Side-chain edits to a minibinder against a transglycosylase SLT domain protein

A phenylalanine on one of the target's helices lay against a row of aromatic side chains in the starting binder. The target was a transglycosylase SLT domain-containing protein from a flowering plant (Magnoliopsida), and the binder was a helical design of 76 residues. All structures and changes in binding described here were computed, and none was measured in the laboratory.

Target sequence: MQAVADIIVSRHFASKGIRPALLSALAEMSSMRFLDGIGPGSGIMGIPYQTALWLNKDIGFKAYKVKAMEDLSNPFLSMYFGTAYVSWLSQYEGRERTDEFVVQAYLRGPDNVNIQETGPLWVKFQRIVPSYEDLKKMNEGNCTIL

Starting binder: SLARARRVNAQARRLLREMMAVAKAGGATEGKIRRYKRKLAALRRSGVVSQLMLGALQFVIMFNTWDYNYRKAEAQ

The two are predicted to dock like this:
Amino acid sequence: MQAVADIIVSRHFASKGIRPALLSALAEMSSMRFLDGIGPGSGIMGIPYQTALWLNKDIGFKAYKVKAMEDLSNPFLSMYFGTAYVSWLSQYEGRERTDEFVVQAYLRGPDNVNIQETGPLWVKFQRIVPSYEDLKKMNEGNCTIL
Amino acid sequence: SLARARRVNAQARRLLREMMAVAKAGGATEGKIRRYKRKLAALRRSGVVSQLMLGALQFVIMFNTWDYNYRKAEAQ
């Protein structure tokens, strides 16, 4: 998961400043919300098919195509379109947005971000993301802690 | 021996780094993928590489294979 996030960011989103650890944390959090009636996200990033299709067709994220819901079971496509959505949210309404907004908007929709309802999602993200930052350091430095 | 385990794990880390770089550049070829699969098989047979590292190597091979096939199909 972390390796795929690193590859996708480096290859297709290098100029956007998106942390692979952020994507890994969103994947973990997205896997926990698919039962709450929003409709299941597809694949490891939990991105809905209609969102991926809209990003592909209307917004113009076209490095890969999505033609059917089943395509998003592919972890590579799920990561690509999940990352595309993060990129789009970071400039929501033509404004540069913080990670605090982006994380909440990714999970609940950009029009549903508020401190009482979605603020706990940001707190949970902040607890999760350091472990993925540690994994990135281990992979790059080949650090072995005994 | 510890020396052998160190050498084999250094090989594993080097392979991961190369495959990641190839994946980031979109440079996978059929020949590279065959070579990566052979190297992974040898690392697995060595018995001194962790399941976590072997899983990571396998996953990056899967990405490079999928990406190669995707690029090949698009060129047609």
């Amino acid at each position: 998961m972390q390796a795929v996030a690193d590859i996708i960011v480096s290859r297709h989103f290098a100029s956007k400043g998106i942390r692979p650890a952020l994507l890994s944390a969103l994947a973990e959090m997205s896997s926990m919300r698919f039962l709450d009636g929003i409709g299941p996200g597809s694949g490891i990033m939990g991105i809905p098919y209609q969102t991926a299709l809209w990003l592909n067709k209307d917004i113009g994220f076209k490095a890969y195509k999505v033609k059917a819901m089943e395509d998003l079971s592919n972890p590579f496509l799920s990561m690509y379109f999940g990352t595309a959505y993060v990129s789009w949210l970071s400039q929501y309404e033509g404004r540069e947005r913080t990670d605090e907004f982006v994380v909440q908007a990714y999970l609940r929709g950009p029009d549903n971000v508020n401190i009482q309802e979605t603020g706990p999602l940001w707190v949970k993200f902040q607890r999760i993301v350091p472990s993925y930052e540690d994994l990135k350091k281990m992979n790059e430095g080949n650090c072995t802690i005994l | 021996s510890l020396a052998r385990a160190r050498r084999v794990n250094a090989q594993a880390r080097r392979l991961l780094r190369e495959m990641m770089a190839v994946a980031k550049a979109g440079g996978a070829t059929e020949g590279k993928i065959r070579r990566y699969k052979r190297k992974l098989a040898a690392l697995r047979r060595s018995g001194v590489v962790s399941q976590l590292m072997l899983g990571a190597l396998q996953f990056v091979i899967m990405f490079n294979t999928w990406d190669y096939n995707y690029r090949k199909a698009e060129a047609q």

That phenylalanine, target F76, was contacted by F59, F63 and W66 on the binder's third helix. Binder D67 formed a salt bridge with target R11, and binder Y70 rested on target Y64. From the binder's first helix, M20, A23 and K24 met the target helix bearing A3, D6, I7 and S10. Each variant was compared with the template, meaning the best design up to that point. Edited residues always belong to the binder.

1. G55->D + A56->E changed neighboring helix 3 residues, neither of which had a steady contact with the target. The pair was predicted to stabilize the complex, and this variant became the template. E56 packed against target A3 and hydrogen-bonded to target N139, while D55 made no lasting contact. The longer, polar side chain at 56 probably reached partners that alanine could not, although the two edits were not separated here.

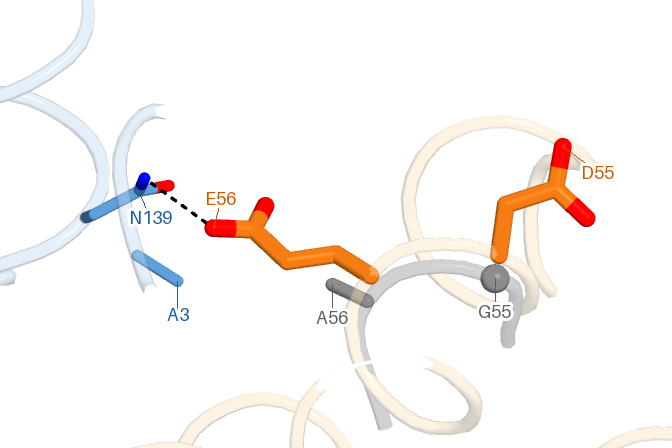
G55->D + A56->E near target A3 and N139, with old side chains in gray, new ones in orange and target residues in blue. In every panel, a dashed line is a polar contact in that particular model; the text goes by what most predictions agree on, which may be fewer bonds.

2. F63->K replaced a helix 3 ring that packed against target I7, I8 and F76. The edit was predicted to be severely damaging, and the variant could not be placed on the target with confidence. Burying a charged amine among these nonpolar side chains was probably costly, as was losing the ring.

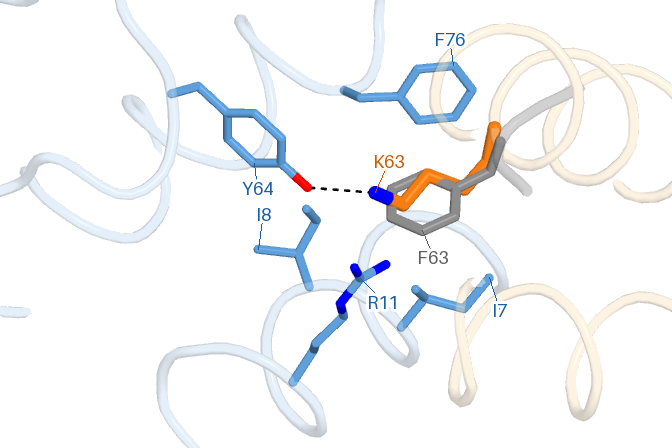
F63->K with target I7, I8, R11, Y64 and F76.

3. F63->Q put a neutral amide in place of the same ring, beside target I7, I8 and F76. This variant scored far below the template and also lacked a reliable binding arrangement. Charge alone therefore seemed not to explain the lysine result, and the patch appeared to need something that phenylalanine supplied, such as broad nonpolar surface.

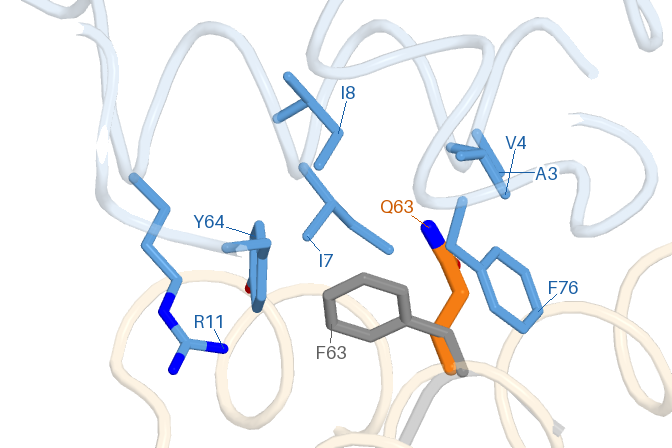
F63->Q, laid onto the template's pose, with target A3, V4, I7, I8, R11, Y64 and F76.

4. G26->A added a methyl group to a loop residue that only grazed target R11. The edit was predicted to be tolerated, with no real gain, and was not kept. A26 remained marginal to the interface. Elsewhere, binder E56 traded packing on target A3 for hydrogen bonds to the M1 and A3 backbone, binder V60 met target I7, and binder D67 lost a hydrogen bond to target Y64. These shifts may have offset one another.

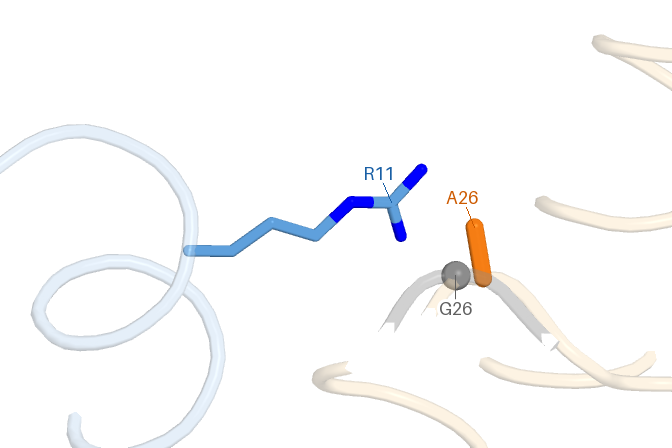
G26->A beside target R11.

5. A23->L enlarged a helix 1 residue that packed on target I7 and hydrogen-bonded through its backbone to target R11. It was predicted to destabilize the complex greatly, and no dependable pose emerged. The helices presumably approached too closely here to admit leucine, even though its nonpolar character matched I7.

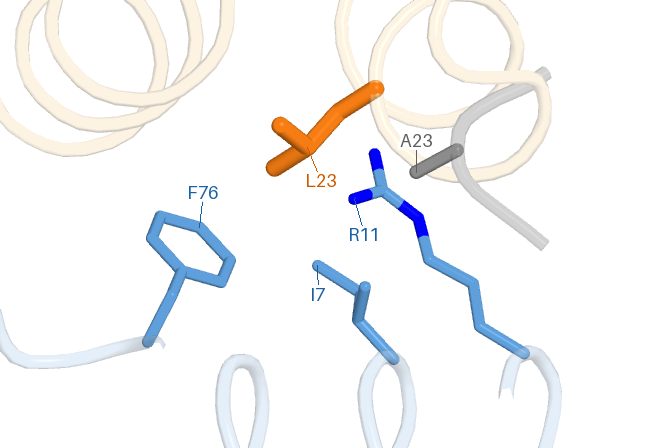
A23->L with target I7, R11 and F76.

6. E56->S shortened the side chain that packed on target A3 and hydrogen-bonded to target N139. The change was computed to be strongly unfavorable. S56 held no steady contact, probably because its hydroxyl fell short of the glutamate's partners. Since D55 was still present, this supported a central role for E56 in the template.

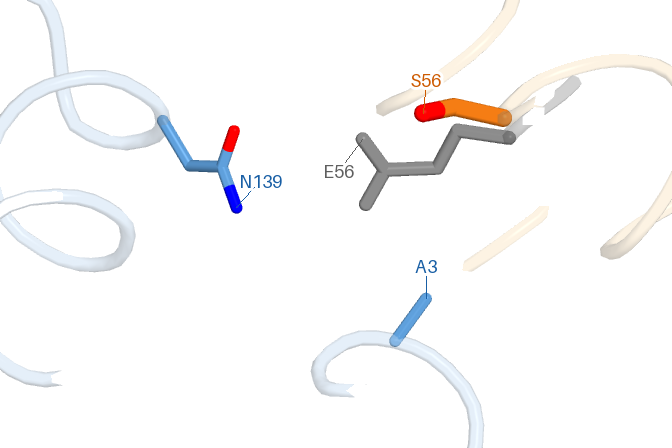
E56->S near target A3 and N139.

7. M20->Y + W66->F altered both contacting helices. M20 had packed on target A3, D6 and I7, and W66 on target Y64, F76 and L77. The variant scored below the template, and the binder shifted on the target. Y20 touched only I7, whereas F66 kept the tryptophan's partners and added target N74. Binder A23 lost its packing on I7, and binder K24 lost its packing and salt bridge with D6. The bulky tyrosine may have displaced helix 1, but this variant alone could not assign the loss to either edit.

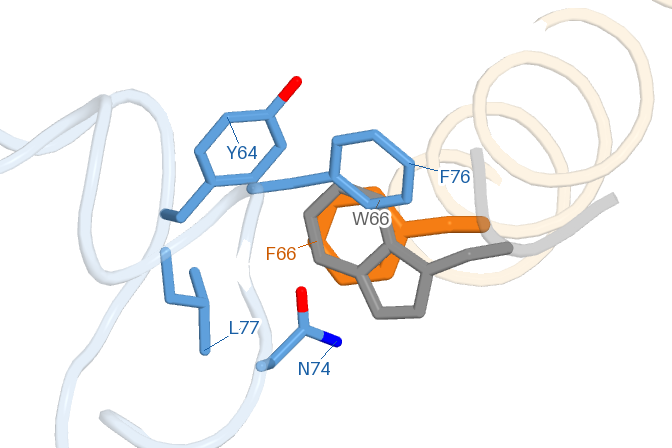
W66->F with target Y64, N74, F76 and L77.

8. L16->Q + K24->R changed two helix 1 residues. L16 had brushed target N139, and K24 had packed on target D6, I7 and S10, with a salt bridge to D6. Together the edits were predicted to destabilize the complex. Q16 stayed in faint contact with N139, and R24 kept the salt bridge and S10 but no longer packed on D6 or I7. Binder E56 also lost its contacts with A3 and N139. Preserving the charge pair apparently did not make up for these losses, which either edit could have caused.

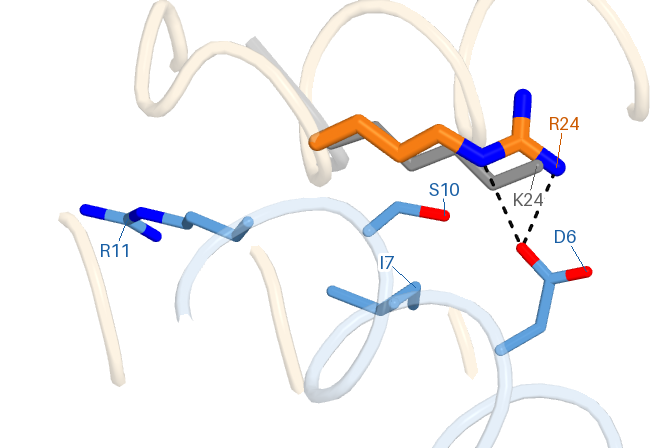
K24->R with target D6, I7, S10 and R11.

9. W66->Q exchanged the indole lying on target Y64, F76 and L77 for an amide. This was predicted to be highly damaging, leaving the binder's position uncertain. Glutamine can donate a hydrogen bond as tryptophan does, but it probably offered too little nonpolar surface to cover this aromatic and aliphatic patch.

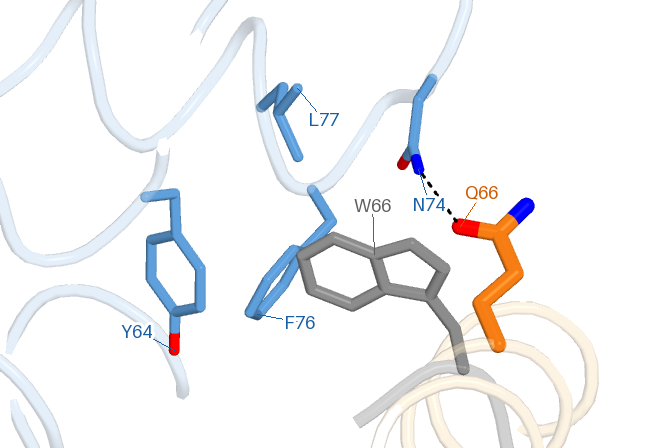
W66->Q with target Y64, N74, F76 and L77.

10. M20->V shortened the helix 1 side chain that spanned target A3, D6 and I7. The variant scored level with the template and was not adopted. V20 retained only I7, and binder D67 lost its hydrogen bond to target Y64. Meanwhile, binder E56 gained hydrogen bonds to the target M1 and A3 backbone, and binder F63 reached target V4. Methionine's extra reach thus seemed dispensable.

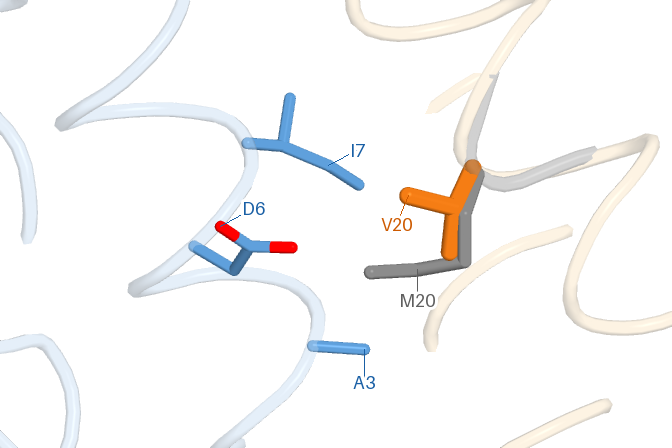
M20->V with target A3, D6 and I7.

11. F63->L substituted an aliphatic side chain for the ring against target I7, I8 and F76. The edit was computed to be very unfavorable, with no trustworthy placement of the binder. Like lysine and glutamine, leucine lacks a flat aromatic face, which suggested that the site required the size and shape of the ring as well as hydrophobicity.

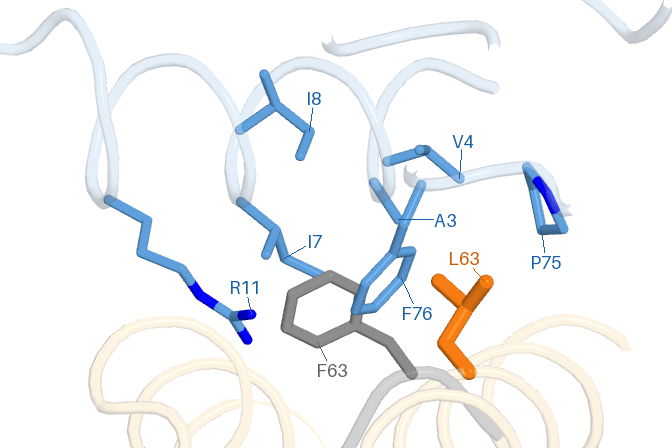
F63->L with target A3, V4, I7, I8, R11, P75 and F76.

12. W66->F, this time alone, reduced the ring system that packed on target Y64, F76 and L77. It was predicted to be advantageous and was carried into the template. F66 kept those partners and added target N74. Binder E56 now hydrogen-bonded to the backbone of target M1, Q2 and A3, though it stopped packing on A3, and binder F59 drew away from target V4 and P75. The smaller ring may have seated better while preserving the nonpolar cover that glutamine lacked. The result also pointed to M20->Y as the likely liability in variant 7.

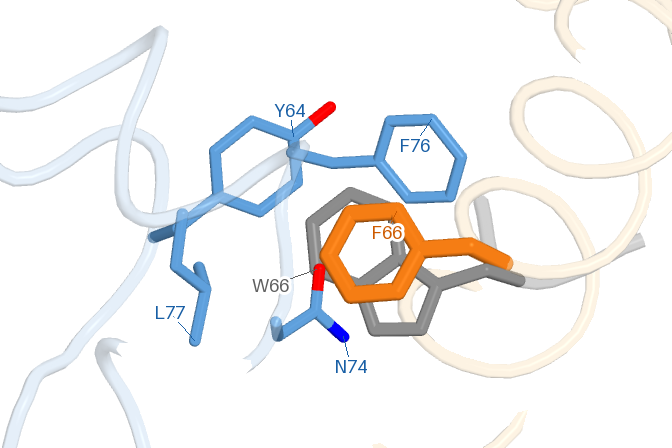
W66->F on its own, with target Y64, N74, F76 and L77.

13. R17->S removed a long helix 1 side chain that lightly touched target N139, E140 and G141. The variant scored below the template. S17 had no persistent contact, binder L16 lost its packing on N139, and binder E56 lost its hydrogen bond to the Q2 backbone, although binder F63 gained target I8. Arginine may have steadied this edge of the interface, perhaps through attraction to the acidic E140.

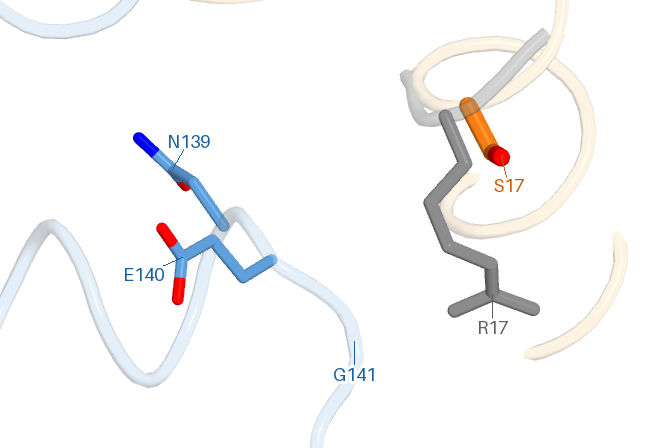
R17->S near target N139, E140 and G141.

14. R17->N + E56->I replaced the arginine that skirted target N139 to G141 and the glutamate that hydrogen-bonded to N139 and the M1, Q2 and A3 backbone. The combination was predicted to destabilize the complex severely. Neither new residue held a steady contact. Binder F59 moved from target M1 to V4 and P75, while binder L16 left N139 and binder V60 left I7. Isoleucine's side chain cannot accept hydrogen bonds, which plausibly mattered, but both positions had already proved sensitive and their shares remained unresolved.

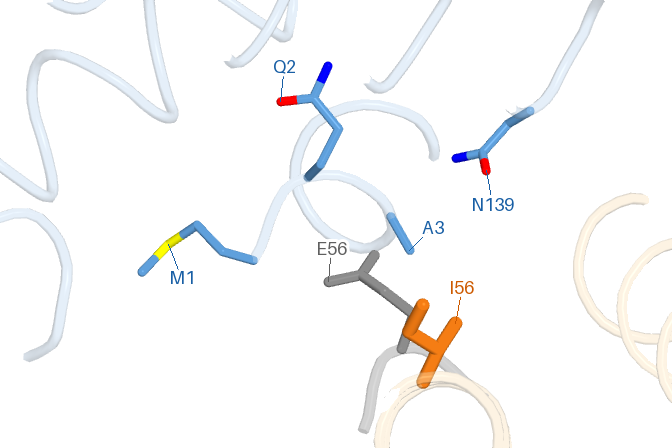
E56->I with target M1, Q2, A3 and N139.

15. M62->R placed a charged side chain at a helix 3 position that packed on target F76. The edit was computed to be favorable, and the variant became the template. R62 still packed on F76, and binder F59 gained contacts with target V4, P75 and F76. Arginine can lay its aliphatic stem or flat guanidinium against a ring while keeping its charge near solvent. This, or the fuller seating of F59, may explain the gain.

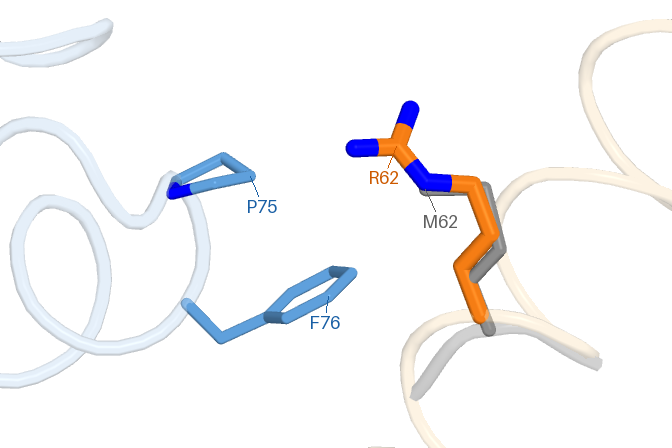
M62->R with target P75 and F76.

16. R13->I + F63->V changed a helix 1 residue in slight contact with target M138 and the ring that packed on target V4, I7 and F76. The variant scored far below the template, and its pose was unreliable. Loss of the ring was the likelier cause, given the earlier substitutions at 63, but the effect of R13->I was not isolated.

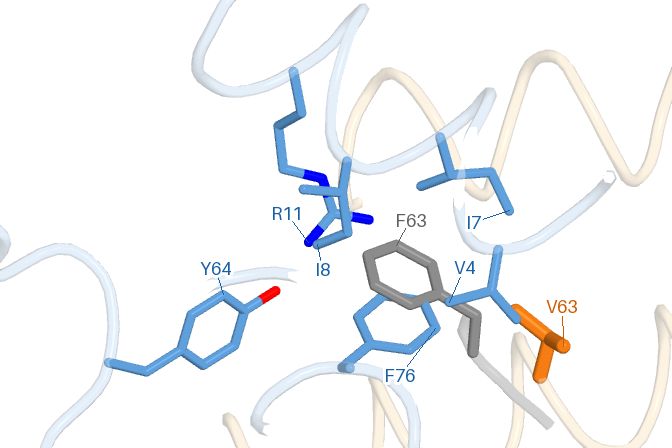
F63->V with target V4, I7, I8, R11, Y64 and F76.

17. N9->Q lengthened a helix 1 amide that had no stable contact with the target. The edit was predicted to be neutral and was not retained. Q9 likewise made no lasting contact, consistent with a conservative change outside the interface.

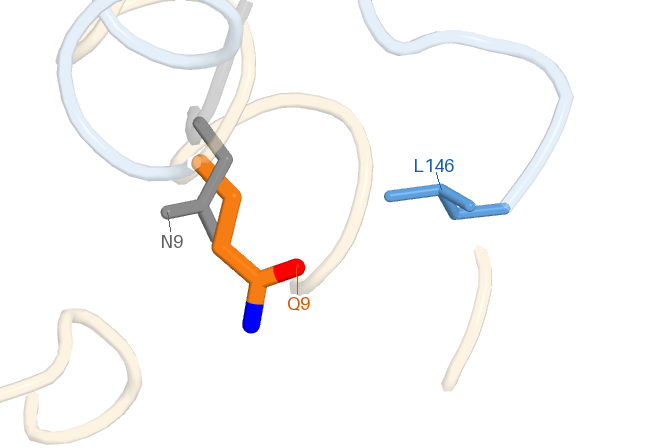
N9->Q with target L146.

The best design was variant 15, which carried G55->D + A56->E + M62->R + W66->F. It scored far above the starting binder, and its interface was predicted with confidence.

Final binder: SLARARRVNAQARRLLREMMAVAKAGGATEGKIRRYKRKLAALRRSGVVSQLMLDELQFVIRFNTFDYNYRKAEAQ

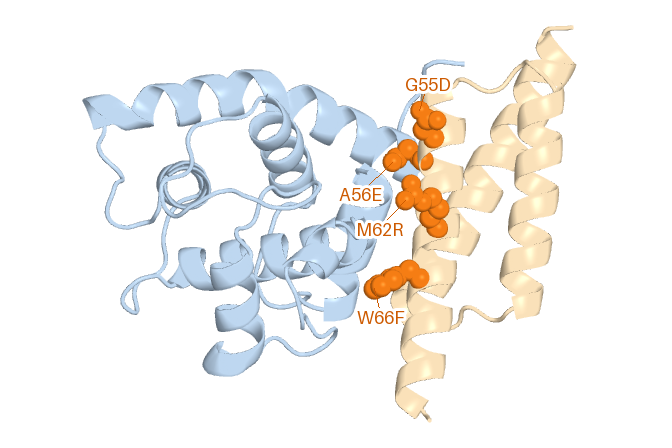
The final complex, with the target in pale blue, the binder in pale orange and side chains that differ from the start as orange spheres.

The predictions favored an aromatic core around target F76. Binder F63, packed on target V4, I7 and F76, appeared the most demanding position, since every variant without it lost a reliable pose. Position 66 favored a ring over target Y64, N74, F76 and L77, with phenylalanine ahead of tryptophan and glutamine strongly disfavored. Arginine was preferred to methionine at 62. Binder F59, Y70 and D67, the last paired with target R11, also contributed contacts but were never varied.

Around that core, the predictions favored glutamate at 56, long enough to accept hydrogen bonds from target N139 and the backbone of M1 to A3, and arginine at 17 near target E140. Helix 1 appeared to need small or moderate nonpolar side chains against target I7, with alanine at 23 and methionine or valine at 20. The changes to avoid, on these predictions, were removing the ring at 63 or 66, shortening 56 or 17 to serine, and adding bulk at 23 or, probably, at 20.